User: The target is a MoaD/ThiS family protein from Myxococcia: MVRVEFASHLGRTLGVREARVEAGSVRELLRALSRTHGRPFDEAVRSCKVIVNGTNVAFLQGERTRLADGDEVVLLPPLAGG

The starting antibody Fv, numbered sequentially along each chain, is: VH: QVQLQQSRAELARPGASVKMSCKASGYTSDILNIQWVKQRPGQALEWIGYILIGYDYVKNNQKFKDKATLTADKSSSTAYMQLSSLTSDDSAVYYCAREIAFLMYWGQGTTLTVSS VL: DIVLTQSPAILSVTPGDSVSLSCRASQSIHNRLHWYQQRSHESPRLLITYTSILQSGIPSRFSGNGSGTDFTLNINSVETEDFGMYFCQQYLQTPFTFGGGTKLEIK

In silico complex, binder last:
Amino acid sequence: MVRVEFASHLGRTLGVREARVEAGSVRELLRALSRTHGRPFDEAVRSCKVIVNGTNVAFLQGERTRLADGDEVVLLPPLAGG
Amino acid sequence: QVQLQQSRAELARPGASVKMSCKASGYTSDILNIQWVKQRPGQALEWIGYILIGYDYVKNNQKFKDKATLTADKSSSTAYMQLSSLTSDDSAVYYCAREIAFLMYWGQGTTLTVSS
Amino acid sequence: DIVLTQSPAILSVTPGDSVSLSCRASQSIHNRLHWYQQRSHESPRLLITYTSILQSGIPSRFSGNGSGTDFTLNINSVETEDFGMYFCQQYLQTPFTFGGGTKLEIK
Repeated sequence: MVRVEFASHLGRTLGVREARVEAGSVRELLRALSRTHGRPFDEAVRSCKVIVNGTNVAFLQGERTRLADGDEVVLLPPLAGG
Repeated sequence: QVQLQQSRAELARPGASVKMSCKASGYTSDILNIQWVKQRPGQALEWIGYILIGYDYVKNNQKFKDKATLTADKSSSTAYMQLSSLTSDDSAVYYCAREIAFLMYWGQGTTLTVSS
Repeated sequence: DIVLTQSPAILSVTPGDSVSLSCRASQSIHNRLHWYQQRSHESPRLLITYTSILQSGIPSRFSGNGSGTDFTLNINSVETEDFGMYFCQQYLQTPFTFGGGTKLEIK
């Protein structure tokens, strides 16, 4: 199970702060979360950064980044008001 | 070339607080992951936590949740760590470290001495 | 918290010897392991990430292998600048804990 945190106002928007998800990649994780949370997730996630074990996936393989059991993933929305 | 410049050595009394800094320079991305690490003389490294400077996000080691407070200033690319209620156990070298892709950069360390 | 146990604590060798340093995790960390070198009075220096990926500028005499719970840092033909402390760190889950270190010293 990958450990997911919905950080900041994202957790309030979805009504949940964390989840445990079976996924082998960031792409699979995002698809699984989309199935669970629907349109509110789909709209919010487009502006989020994805952090895997403290590293922005932009410095890894993006959505193709492989995930292992126990990895910590944080979905970070943009800062409100800067 | 990325560099991390840490603030100068600190001498403090028990019960006081100190705030040390870690300024990142060189190429920077939209997000700066700054990690903080403690090392007492002759001992192993202890992970304190990390802060994402471009975002309002901190992850703390539970051991340090009431000891260390991590903050940052995005405009100056500077991370801060405040240590409160100091005791002699807080005497150590404190490092900041930054991860970019496959590279890890370390500051030079800030030595804190707490003496009664 | 994931505990990393390094062995041996002290390794005494002559320049030119080849050595292996062990890091053992209390649970699987897959390949989420860093290796660091720390010389006296210096900051740590990242040698290897993802168990086996050598950092730019690190000599090829350093290598890493392992997976799951058992990991090894290898130094082929130790040079005088290699003496110092070596630490492993896991980054699978917070807190991103360190091992206790191995001191590589001249015999």

All structures and binding changes here come from a model's predictions for each variant, not from measurements.

What does heavy-chain Y55V do in the first trial?

Expert: Y55, in CDR-H2, rests against target K49, L76 and P77. With valine, predicted affinity is lower. It touches only L76, probably being too short to span the patch the ring covers.

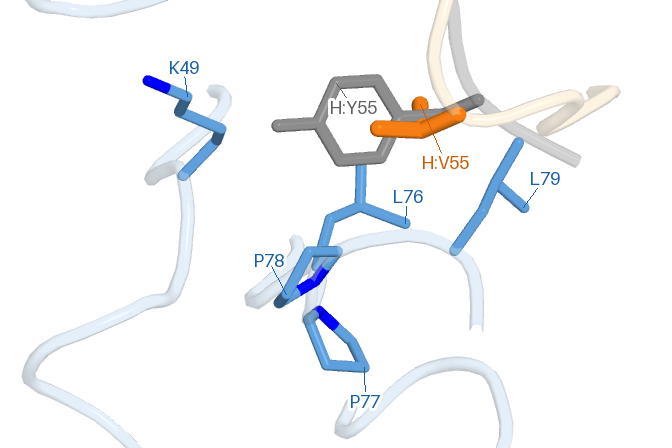
Heavy-chain Y55V near target K49, L76 and P77, with the old side chain gray, the new one orange and target residues blue. In every panel, a dashed line is a polar contact in that particular model; the text follows the consensus of the predictions, so the two can differ.

User: What about heavy-chain Y57H with light-chain Q93M?

Expert: Y57, in CDR-H2, hydrogen-bonds to target E5 and lies against A7, V74 and L76, while Q93, in CDR-L3, contacts target E72. The pair ranks far worse. Histidine retains only V74, methionine shifts to target R3, and light-chain T94 loses its backbone hydrogen bond to E72. Either mutation could be responsible.

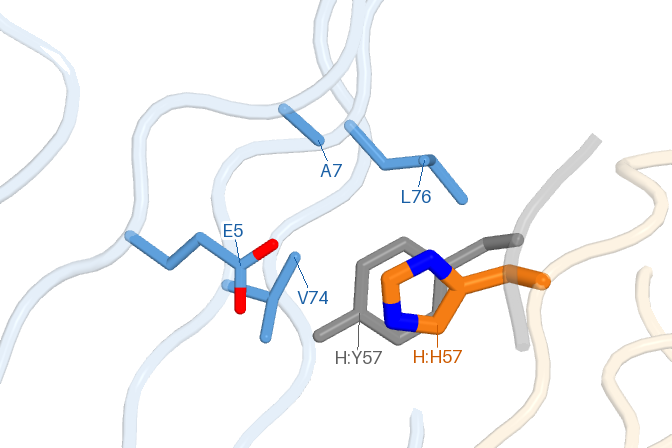
Heavy-chain Y57H with target E5, A7, V74 and L76.

User: And heavy-chain S29E with light-chain F96T?

Expert: S29, in CDR-H1, touches target F59, and F96, in CDR-L3, meets target N53. Computed binding goes down sharply. The model cannot place this variant reliably, so its contacts offer no explanation.

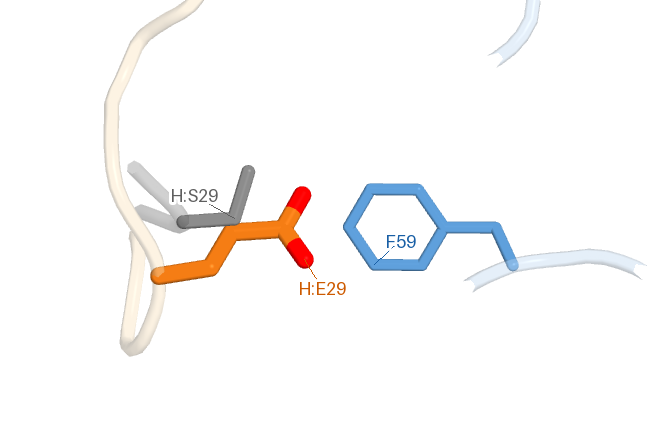
Heavy-chain S29E near target F59, overlaid on the parent's pose.

User: How does heavy-chain N33Q with light-chain R32T fare?

Expert: N33, in CDR-H1, hydrogen-bonds to the backbone of target G54. R32, in CDR-L1, bonds to the target's R66 backbone and forms a salt bridge with D71. These mutations are expected to reduce affinity greatly. The binding orientation becomes uncertain, though disrupting polar anchors on both chains is a plausible cause.

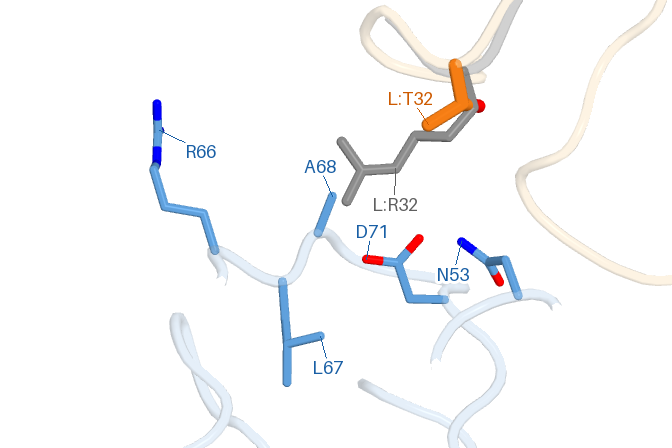
Light-chain R32T near target R66 and D71, overlaid on the parent's pose.

User: What happens with heavy-chain Y55I/E99N?

Expert: Y55 covers target K49, L76 and P77, and E99, in CDR-H3, hydrogen-bonds to target T55. This variant ranks worse. Asparagine preserves the T55 bond, while isoleucine touches L76 and L79 but leaves K49 and P77. The resemblance to valine suggests the missing ring matters, although E99N may contribute.

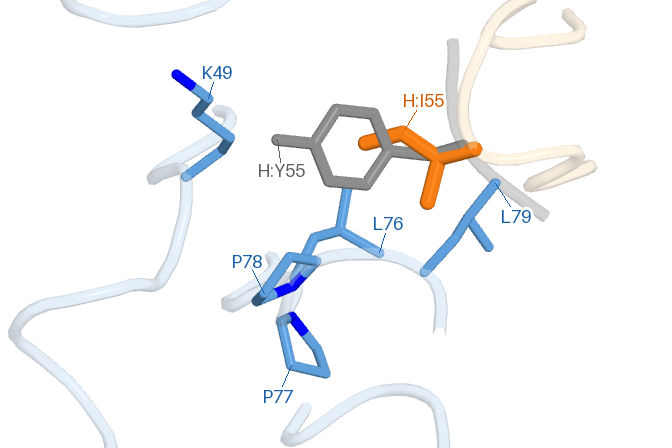
Heavy-chain Y55I with target K49, L76, P77 and L79.

User: What does light-chain Y91F do?

Expert: Y91, in CDR-L3, hydrogen-bonds through its backbone to target N53. Phenylalanine is predicted to boost binding, and this variant becomes the parent. The backbone bond persists, so the contacts do not explain the gain. Perhaps the hydroxyl was being buried without a good partner.

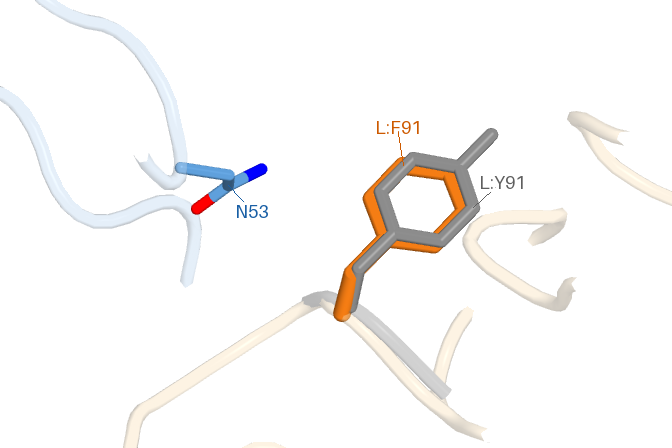
Light-chain Y91F beside target N53.

User: How about heavy-chain Y27F/Y57G?

Expert: Y27, in CDR-H1, has no stable target contact, whereas Y57 engages target E5, A7, V74 and L76. Predicted affinity is much lower. F27 also stays off the target, and glycine merely grazes L76. Heavy-chain K59 gains a salt bridge to target E72, but heavy-chain D30 loses one to target K49, and heavy-chain I31 and light-chain T94 also lose contacts. Removing the Y57 side chain is the likelier cause.

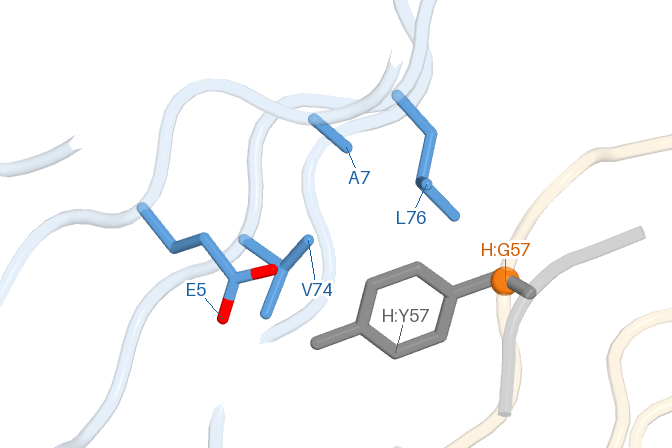
Heavy-chain Y57G with target E5, A7, V74 and L76.

User: What comes of light-chain R32Y/Y50Q?

Expert: In the parent, R32 forms a salt bridge with target D71, and Y50, in CDR-L2, brushes target L60. Computed binding is essentially unchanged, so the parent stays. Y32 lies against D71 and hydrogen-bonds to it, which may substitute for the charge pairing. Q50 makes no lasting contact. On the heavy chain, F102 picks up target L60 while I31 leaves target K49.

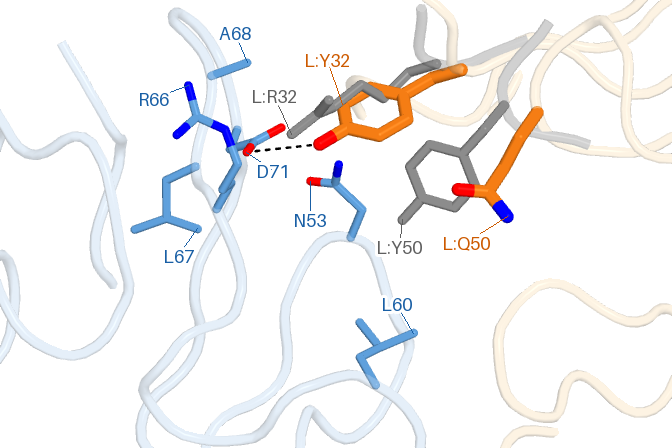
Light-chain R32Y/Y50Q with target L60 and D71.

User: And heavy-chain I100A with light-chain H30F?

Expert: I100, in CDR-H3, sits against target F59. H30, in CDR-L1, contacts target A68 and hydrogen-bonds to the D69 backbone. The combination is predicted to diminish binding. Alanine falls short of F59, phenylalanine touches A68 and D69 but cannot make the hydrogen bond, and heavy-chain I31 loses target N56. Lost hydrophobic contact and lost polar bonding could both count.

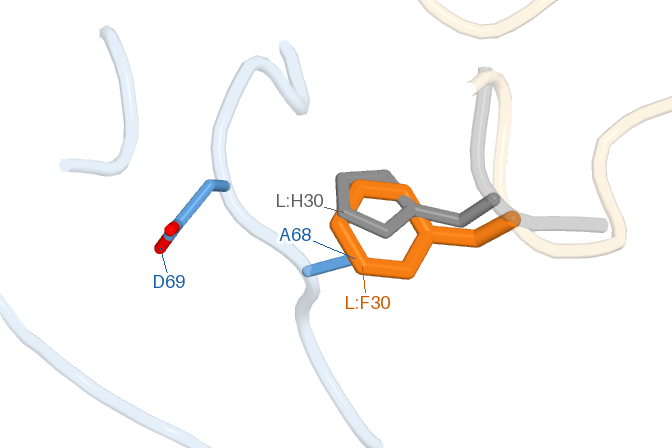
Light-chain H30F beside target A68 and D69.

User: What about heavy-chain S29L/N33K?

Expert: S29 only skims target F59 in this parent, and N33 bonds to the target's G54 backbone. The variant ranks far worse. Leucine finds no steady partner, and lysine touches G54 without the hydrogen bond. A short amide may suit this spot better than a long, charged side chain, but neither mutation is tested alone.

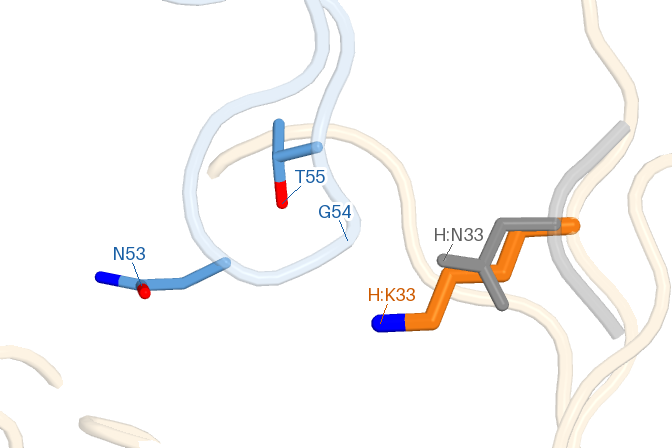
Heavy-chain N33K with target N53, G54 and T55.

User: What does heavy-chain Y57H do by itself?

Expert: It replaces the tyrosine that bonds to target E5 and covers A7, V74 and L76. Computed binding goes down. Histidine keeps V74 and L76 but misses E5 and A7. Nearby, heavy-chain Y55 trades target P77 for L79, and heavy-chain S29 settles against target F59. Tyrosine probably fits because its ring covers hydrophobic strand residues while its hydroxyl reaches the glutamate.

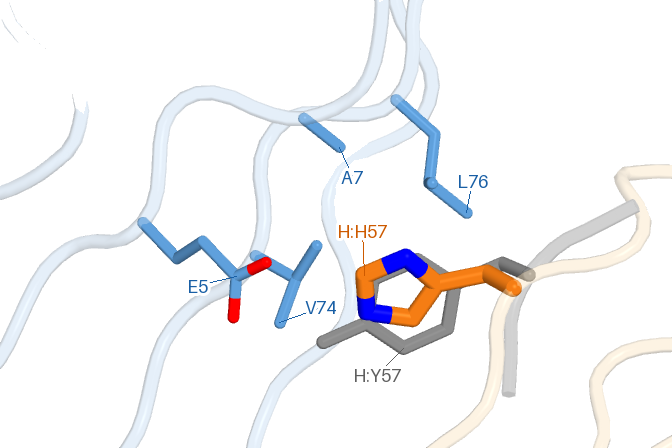
Heavy-chain Y57H among target E5, A7, V74 and L76.

User: And light-chain R32K?

Expert: R32 pairs with target D71. With lysine, predicted affinity is far lower. The salt bridge survives, but light-chain F91 loses its backbone bond to target N53. Positive charge alone appears insufficient. Since the tyrosine variant held level, a broad, flat group that can donate a hydrogen bond may matter more.

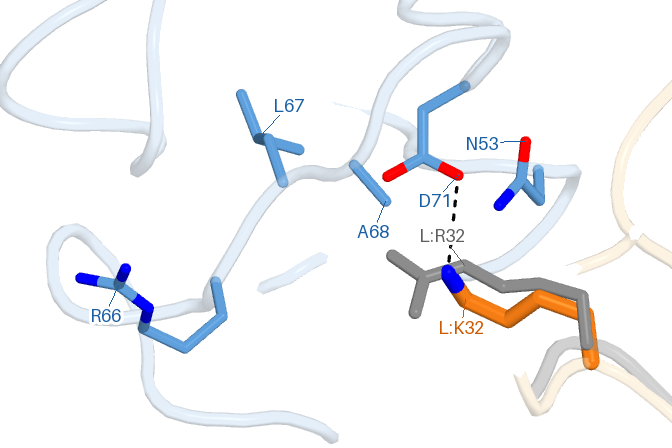
Light-chain R32K with target N53 and D71.

User: How does light-chain Q55A/F96W fare?

Expert: Q55, in CDR-L2, makes no consistent target contact, and F96 rests on target N53. The pair is expected to enhance affinity and becomes the parent, keeping Y91F. A55 stays off the target, while tryptophan covers both N53 and G54. Heavy-chain Y50 gives up G54, and light-chain F91 loses its N53 bond, so that bond seems dispensable here. The larger ring plausibly fits this target loop better, though Q55A may help indirectly.

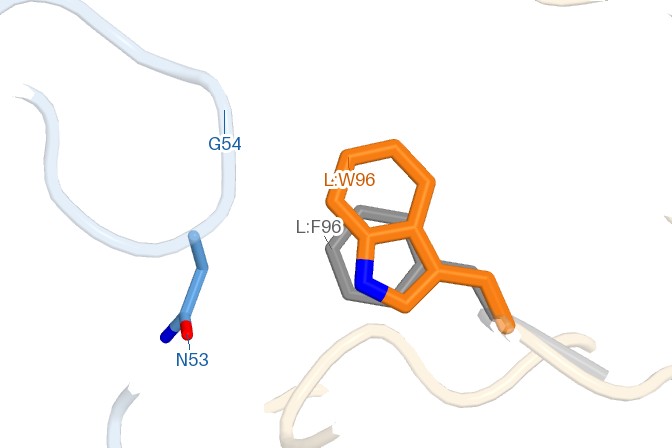
Light-chain F96W with target N53 and G54.

User: What happens with heavy-chain S29P/D30E?

Expert: S29 lightly touches target F59, and D30, also in CDR-H1, forms a salt bridge with target K49. This variant ranks about the same and is not carried forward. Proline rests on F59 and glutamate keeps the bridge, while heavy-chain I31 loses target N56. These small shifts may offset one another.

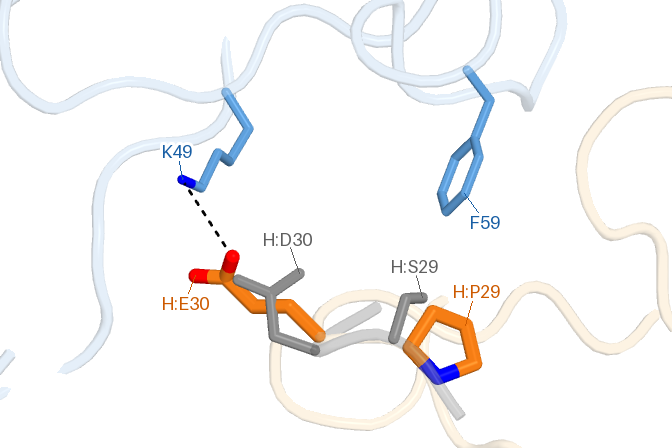
Heavy-chain S29P/D30E with target K49 and F59.

User: And heavy-chain I31L with light-chain F91L?

Expert: I31, in CDR-H1, contacts target K49 and N56, while F91 now just grazes target N53. Predicted affinity is lower. L31 keeps only N56, L91 still grazes N53, and light-chain Q93 gains a hydrogen bond to the target's G70 backbone. The cost could lie in the lost K49 contact or in weaker support for the binder's loops without the F91 ring.

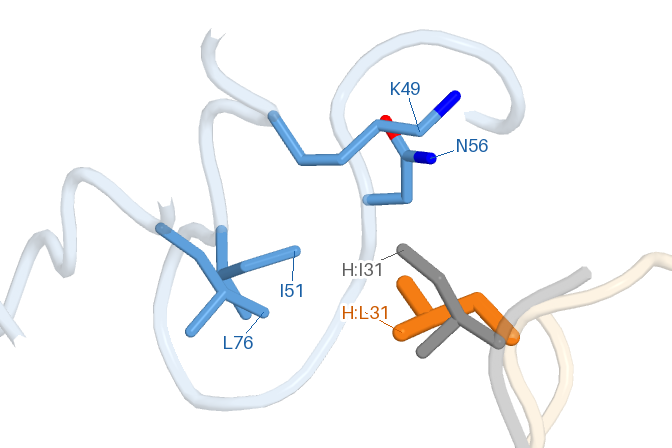
Heavy-chain I31L with target K49, I51, N56 and L76.

User: Which design is best overall, and what does this target want?

Expert: The best carries light-chain Q55A/Y91F/F96W and ranks far better than the start, with a confidently predicted interface: VH: QVQLQQSRAELARPGASVKMSCKASGYTSDILNIQWVKQRPGQALEWIGYILIGYDYVKNNQKFKDKATLTADKSSSTAYMQLSSLTSDDSAVYYCAREIAFLMYWGQGTTLTVSS VL: DIVLTQSPAILSVTPGDSVSLSCRASQSIHNRLHWYQQRSHESPRLLITYTSILASGIPSRFSGNGSGTDFTLNINSVETEDFGMYFCQQFLQTPWTFGGGTKLEIK

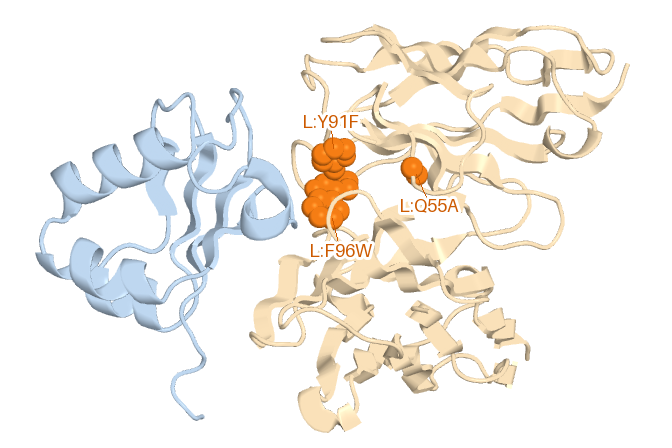
The final complex, with the target pale blue, the binder pale orange and side chains that differ from the start as orange spheres.

The predictions favor aromatic coverage with well-placed polar groups. On the heavy chain, they favor tyrosine at 55 across target K49, L76 and P77, and at 57 over target A7, V74 and L76, bonding to E5. On the light chain, they favor phenylalanine over tyrosine at 91 and, judging from a paired mutation, tryptophan at 96 against target N53 and G54. Light-chain 32 suits arginine, or possibly tyrosine, facing target D71.

Less directly, they support keeping heavy-chain N33 and light-chain H30 for bonds to the target backbone, heavy-chain I31 against target K49 and N56, and heavy-chain I100 against target F59. The modelled interface also retains heavy-chain D30, K59 and E99 opposite target K49, E5 and T55, respectively, and light-chain T94 at target E72.

The predictions argue against shrinking heavy-chain Y55 or Y57, against lysine at light-chain 32 and, more tentatively, against lengthening heavy-chain N33.